# Antibody replacements against peptidyl-prolyl cis-trans isomerase C

The target is peptidyl-prolyl cis-trans isomerase C: MASKVRASHILVKTEAEAKAVLGNLRAGDDFATVAKKFSTCPSGKKGGDLGWFGKGMMVKEFEDAAFKAKVGEIVGPVKTKFGYHLIKVTETK

The starting antibody Fv, numbered sequentially along its heavy (H:) and light (L:) chains, is: VH: EVTLKESGPALVKPTQTLTLTCTFSGFSDDVFDTLVGWIRQPPGKALEWLANIYYDDRKDYNPSLKNRLTISKDTSKNQVVLTMTNMDPVDTATYYCARREPFEGFVWGQGTMVTVSS VL: DIQMTQSPSSLSASVGDRVTITCLASEDVYEDVAWYQQKPGKAPKLLIYAADVLKSGVPSRFSGSGSGTDYTLTISSLQPEDFATYYCQQYFDPPWTFGGGTKVEIK

Folding the sequences together gives this model.
Amino acid sequence: MASKVRASHILVKTEAEAKAVLGNLRAGDDFATVAKKFSTCPSGKKGGDLGWFGKGMMVKEFEDAAFKAKVGEIVGPVKTKFGYHLIKVTETK
Amino acid sequence: EVTLKESGPALVKPTQTLTLTCTFSGFSDDVFDTLVGWIRQPPGKALEWLANIYYDDRKDYNPSLKNRLTISKDTSKNQVVLTMTNMDPVDTATYYCARREPFEGFVWGQGTMVTVSS
Amino acid sequence: DIQMTQSPSSLSASVGDRVTITCLASEDVYEDVAWYQQKPGKAPKLLIYAADVLKSGVPSRFSGSGSGTDYTLTISSLQPEDFATYYCQQYFDPPWTFGGGTKVEIK
């Protein structure tokens, strides 16, 4: 099991927004471009990239989804106290 | 808006145990859903990390101090507690707590000055 | 343990100058680098995290860059309120470590 992952995310306020964004991503839109347009997180300006993190660095719901995902897979919507996330794991180690 | 406040004694004698408390306010939900850490800064010197406690109660300690440090949390009081045994004048410093803000970096408390002298 | 070697330890500059501060990590920290500003008697204030992400509310004259072992904080046009000591920090692996600090003095 990986001890650290690198992931990107898109954070939106509502589940309806998250489902709409997921539809864009599944239609083939670029994850970084969609993150720049829709994400409410500061990381959206960087295409959603959060860099590397280990367990304990994020909230549990986000962490569980990120560490379970396969590299390249888009998972979500994931509900946290911050809103709804779409998550793409880009690397593991 | 989350705020952190350190509290504890301003003066400690050599060999005594220091107990510091970090109290959180401004949360509407669980303050312990990410990590909290302690950092110190001797007067005029660089910052030194001491310990982390994670949401699942895992702990990491500065290896140079690990035999002297204990970190714990009291979820009923919204507090994180640090104890440091066998205090020495070299441990005189401002002690800060800090909390990981997922997706936004870190938030620090104002710090509390602890002087260790006879 | 990962060492952060910060340089210079101090500098003097004029208002309007471009200021560059560097941190060298003893091994790759994968952009898990934060930069802090600290004024006398105050707690450190986060400026930059993830090597180059500007914390909300921090003026755009501050920027971070770097990858691997080499990281840089830049102030594009120094202002009088930027007189402070600046620290880098790696938070990739515990023990988390800080650079030794850079004191910026305004001429």

Nothing here has been measured at the bench; all structures and effects on binding are computed predictions.

## H:T34Q

H:T34, in CDR-H1, only grazes G56 and M57 of the target, whose residues carry no prefix. Glutamine here is predicted to weaken binding. The mutant has no reliable pose, so crowding by the longer side chain is only a guess. The starting design remains the template, the best so far and the basis for the next mutant.

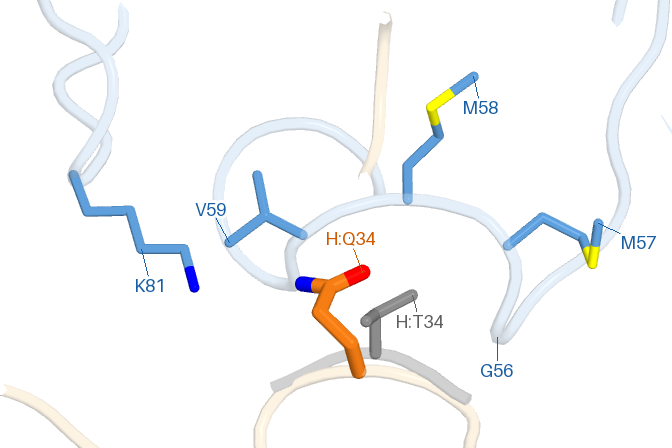
H:T34Q near G56, M57 and M58, with the old side chain gray, the new one orange and target residues blue. Throughout, dashed lines are the polar contacts of just the one model drawn; the text goes by what most predictions agree on, which may be fewer bonds.

## H:D33I

Next door, H:D33 forms a salt bridge with K81. The isoleucine mutant scores far below the template and cannot be placed with confidence. A branched hydrocarbon offers the lysine's ammonium group no polar partner, which is probably the trouble.

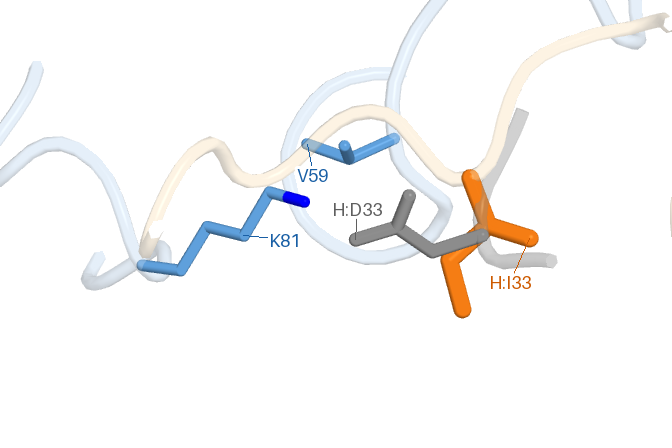
H:D33I overlaid on the template's pose, beside V59 and K81.

## H:R58N + L:Y91T

H:R58 in CDR-H2 hydrogen-bonds to the K55 backbone, while L:Y91 in CDR-L3 rests against M57. With both replaced, predicted binding is much weaker and the pose is uncertain. Each shorter side chain may fail to reach its partner, but their effects cannot be separated.

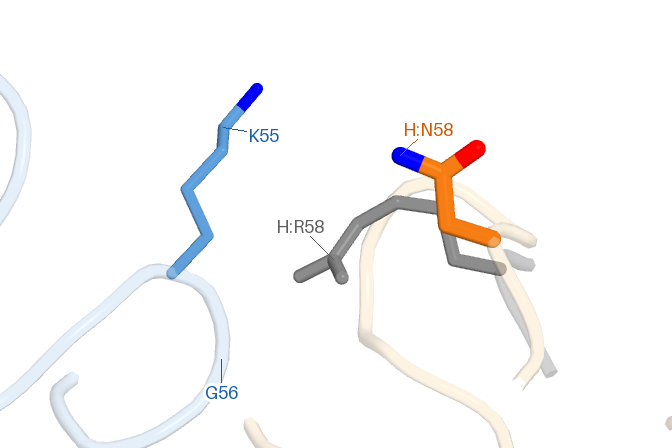
H:R58N beside K55 and G56.

## H:F103E

H:F103, in CDR-H3, sits in a pocket lined by H9, L50, M58, F62, F82 and H85. Glutamate is computed to be highly unfavorable, and no convincing complex emerges. The likely cost is twofold: the ring's packing is lost, and a carboxylate would have to shed water to enter largely nonpolar surroundings.

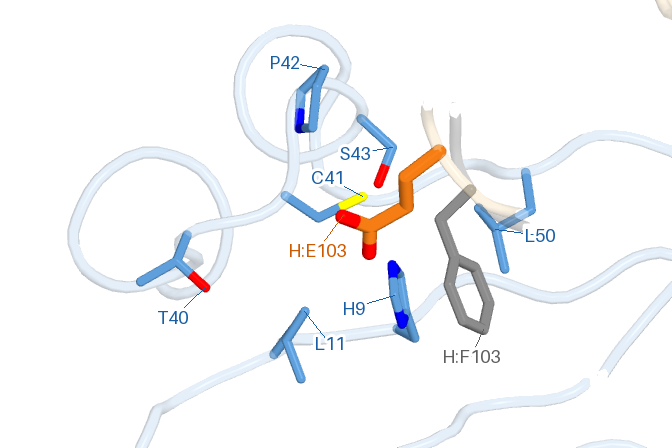
H:F103E overlaid on the template's pose, near H9, L11, C41 and L50.

## L:F92Q

L:F92 in CDR-L3 lies against K4 and hydrogen-bonds to it through its own backbone. The glutamine mutant scores below the template. It keeps both interactions and adds a hydrogen bond to K4; elsewhere, H:T34 meets M58 and L:D32 meets W52, while L:Y30 loses its hydrogen bond to K93. The gains apparently do not repay the loss of that bond and the aromatic ring.

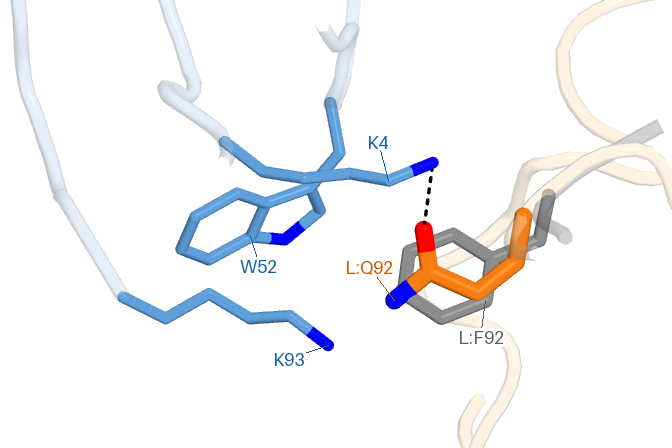
L:F92Q with K4, W52 and K93.

## H:Y55K + L:E31D

H:Y55 in CDR-H2 covers G56, K60 and E63, hydrogen-bonding to the last, and L:E31 in CDR-L1 forms a salt bridge with R6. The pair of replacements is predicted to weaken binding greatly, leaving no dependable pose. Lysine could be repelled by K60, and aspartate could fall short of R6; either might be responsible.

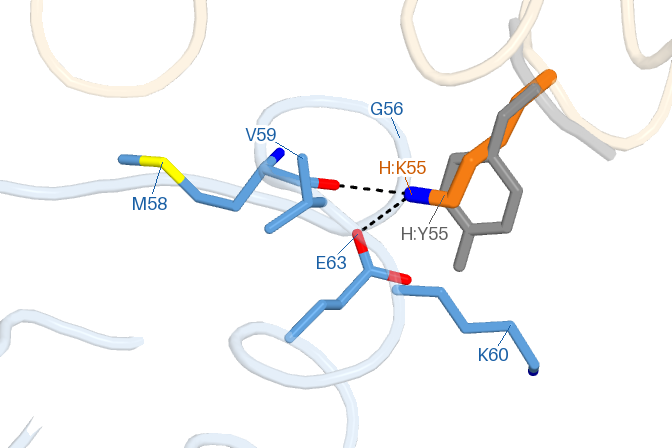
H:Y55K near G56, K60 and E63.

## H:F27D + H:R99D

H:F27 in CDR-H1 just brushes K81, and H:R99 in CDR-H3 holds a positive charge near that same lysine. Predicted binding is weaker with the two aspartates. Neither makes a lasting target contact, although H:T34 now leans on M57 and M58. Any relief of repulsion may be outweighed by lost support for the antibody's loops, but the contacts do not settle this.

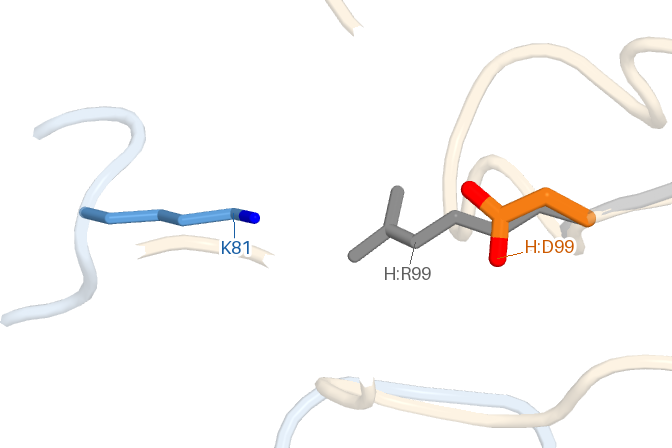
H:R99D and the target's K81.

## H:R100W + L:P94L

H:R100 in CDR-H3 lies against M57 and hydrogen-bonds to its backbone, whereas L:P94 in CDR-L3 has no persistent target contact. This mutant scores above the template and takes its place, carrying both replacements forward.

Tryptophan keeps both interactions with M57, leucine stays clear of the target, and H:E104 loses contact with P42. An indole plausibly suits methionine, offering a broad surface while still donating a hydrogen bond. Removing proline could also alter CDR-L3, however, so neither replacement earns the credit alone.

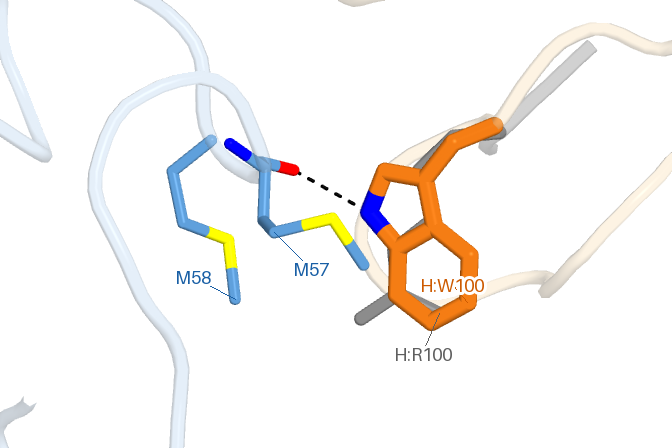
H:R100W beside M57 and M58.

## H:F103S + L:Y30K

In the new template, H:F103 fills its pocket and also touches C41, while L:Y30 in CDR-L1 rests on W52 and hydrogen-bonds to K93. Replacing both is computed to be very unfavorable, and the pose becomes unreliable. Serine would leave the pocket mostly empty, consistent with the need for a ring suggested by H:F103E, though lysine near K93 may add its own penalty.

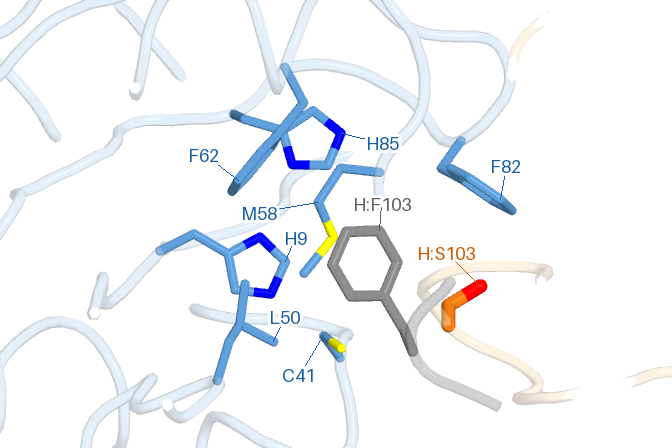
H:F103S among H9, L50, M58, F62, F82 and H85.

## H:D29T + H:L35Y

Both positions belong to CDR-H1, where H:D29 contacts K81 and H:L35 nestles against M57. Predicted binding is far weaker for this mutant, which has no well-defined pose. Tyrosine may be too bulky beside M57, and threonine removes a negative charge near K81, but the cost cannot be apportioned.

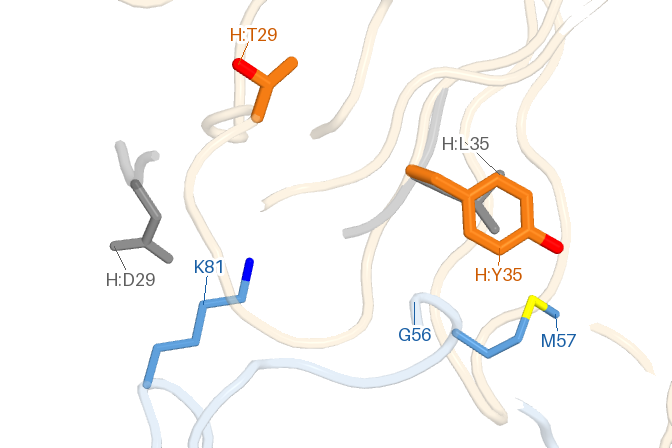
H:D29T + H:L35Y overlaid on the template's pose, with G56, M57 and K81.

## H:E104Y

H:E104 follows the pocket-filling phenylalanine and has no stable target contact in the template. Tyrosine is predicted to strengthen binding, and this mutant becomes the template. The new ring settles against P42 and F82. Proline and phenylalanine are both good partners for an aromatic side chain, so the replacement probably extends the nonpolar interface over the pocket's rim.

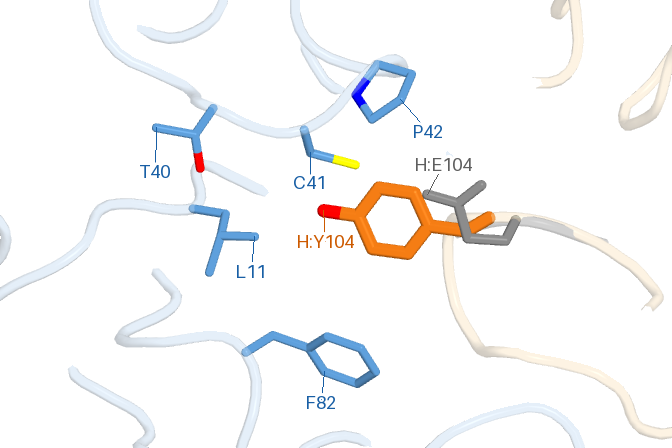
H:E104Y near C41, P42 and F82.

## H:Y104H + L:D32Y

Here the tyrosine on P42 and F82 is replaced along with L:D32, a CDR-L1 residue that skims W52. The mutant scores far below the template, with no trustworthy placement. Histidine's smaller, more polar ring may cover the rim poorly, or the added tyrosine may crowd W52.

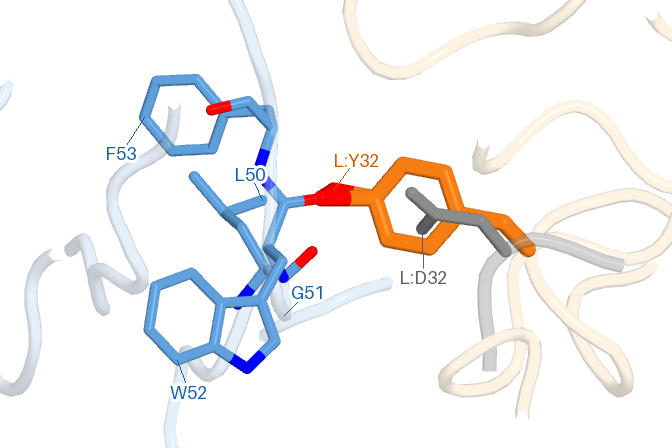
L:D32Y beside L50, G51, W52 and F53.

## L:F92Y

L:F92 now touches W52 as well as K4 and retains its backbone hydrogen bond to K4. Tyrosine leaves predicted binding essentially unchanged, so the template keeps phenylalanine. The old contacts persist, joined by a hydrogen bond to K93. Taken with L:F92Q, this suggests that the ring matters more than an extra polar contact, which must compete with water.

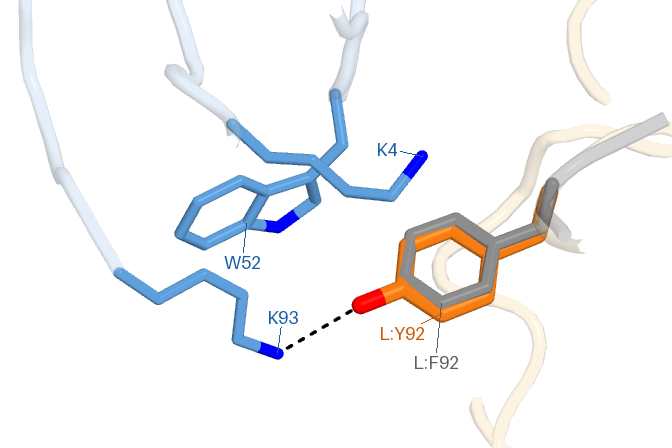
L:F92Y with K4, W52 and K93.

## H:D29L

H:D29 makes only glancing contact with K81 in this template. Leucine is predicted to weaken binding sharply, and the complex is poorly defined. So slight a contact does not explain the loss. Aspartate may help shape CDR-H1 or attract K81 from a distance, either of which would also fit the mutant containing H:D29T.

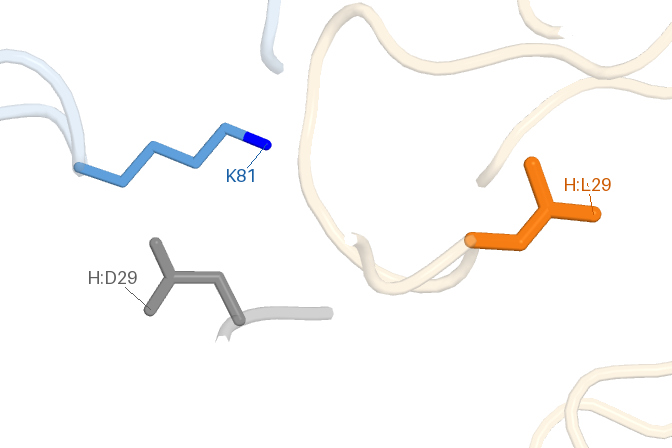
H:D29L overlaid on the template's pose, near K81.

## H:D33S

H:D33 still forms its salt bridge with K81. The serine mutant scores about level with the template and is not carried forward. Serine hydrogen-bonds to K81, and L:W96 regains contact with M57. Set against isoleucine on the starting design, this suggests that a small polar partner for K81 suffices, even without a charge.

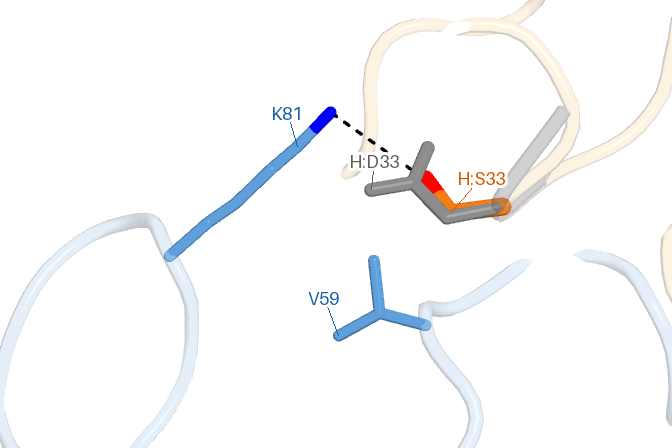
H:D33S beside V59 and K81.

## H:Y54T

H:Y54 in CDR-H2 lies over G56. Threonine is computed to be unfavorable. It still touches G56, but H:L35 loses contact with M57. Glycine leaves the backbone exposed, and a flat ring probably covers it better while helping to seat neighboring side chains.

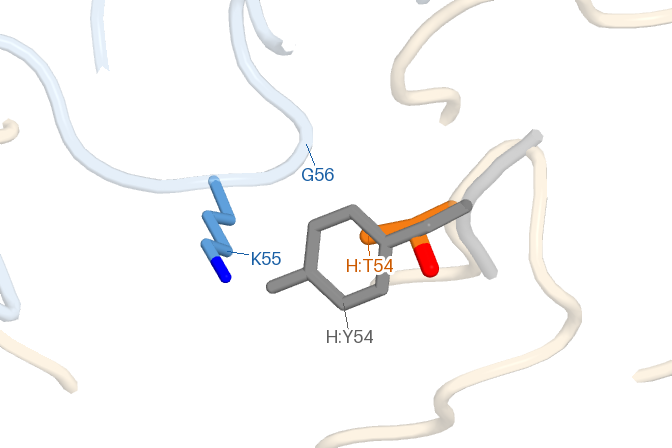
H:Y54T beside K55 and G56.

## L:D32N

L:D32, in marginal contact with W52, is now replaced on its own. Predicted binding is stronger with asparagine, and the replacement is kept. L:N32 hydrogen-bonds to the W52 backbone, and H:E101 gains a salt bridge with K81. The likely advantage is that an amide can donate a hydrogen bond where a carboxylate cannot, without the bulk of the tyrosine tried earlier.

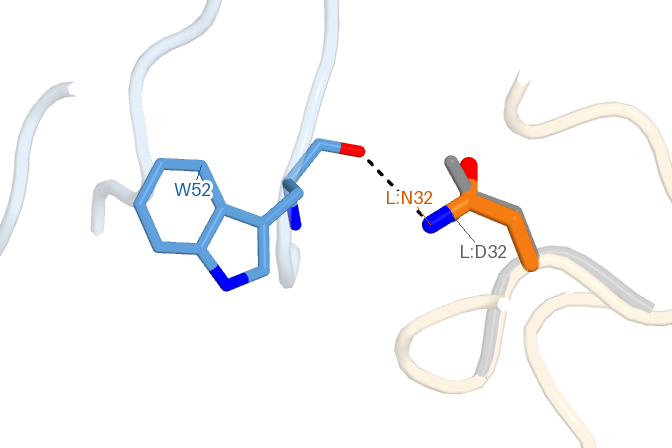
L:D32N beside W52.

## H:R100W + H:E104Y + L:D32N + L:P94L

The best design combines these replacements, has a confidently modelled interface and scores far above the start. Its sequence is: VH: EVTLKESGPALVKPTQTLTLTCTFSGFSDDVFDTLVGWIRQPPGKALEWLANIYYDDRKDYNPSLKNRLTISKDTSKNQVVLTMTNMDPVDTATYYCARWEPFYGFVWGQGTMVTVSS VL: DIQMTQSPSSLSASVGDRVTITCLASEDVYENVAWYQQKPGKAPKLLIYAADVLKSGVPSRFSGSGSGTDYTLTISSLQPEDFATYYCQQYFDLPWTFGGGTKVEIK

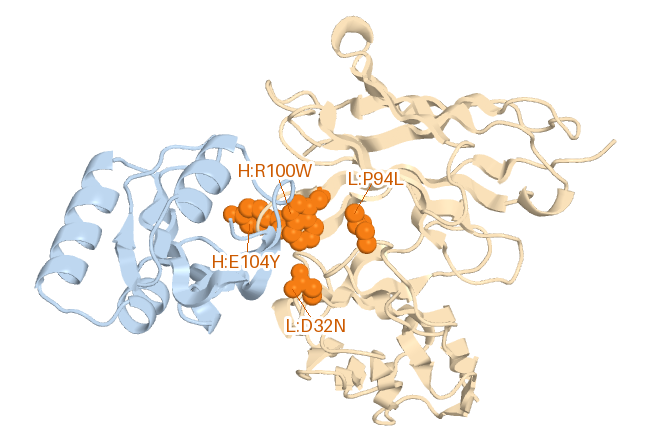
The final complex, with the target pale blue, the antibody pale orange and side chains that differ from the start as orange spheres.

## What the predictions favor

The predictions favor an aromatic CDR-H3, with H:F103 in the pocket around L50, M58, F62 and F82, and H:Y104 against P42 and F82. The target's G56–M57 loop appears to suit broad, largely nonpolar side chains: H:Y54 and H:Y55 cover G56, while H:L35, L:Y91 and H:W100 surround M57. Of these, only H:Y54 is tested alone, and the gain with H:W100 is shared with L:P94L.

Around this core, the models prefer small polar residues: aspartate or serine at H:33 facing K81, aspartate at H:29, and asparagine at L:32 for the W52 backbone. At L:92, phenylalanine and tyrosine serve about equally against K4 and W52.

They disfavor glutamate in the pocket, aliphatic side chains at H:29 or H:33, glutamine at H:34, and trading interface rings for smaller polar groups. An added hydrogen bond or the removal of a like charge does not by itself assure stronger predicted binding.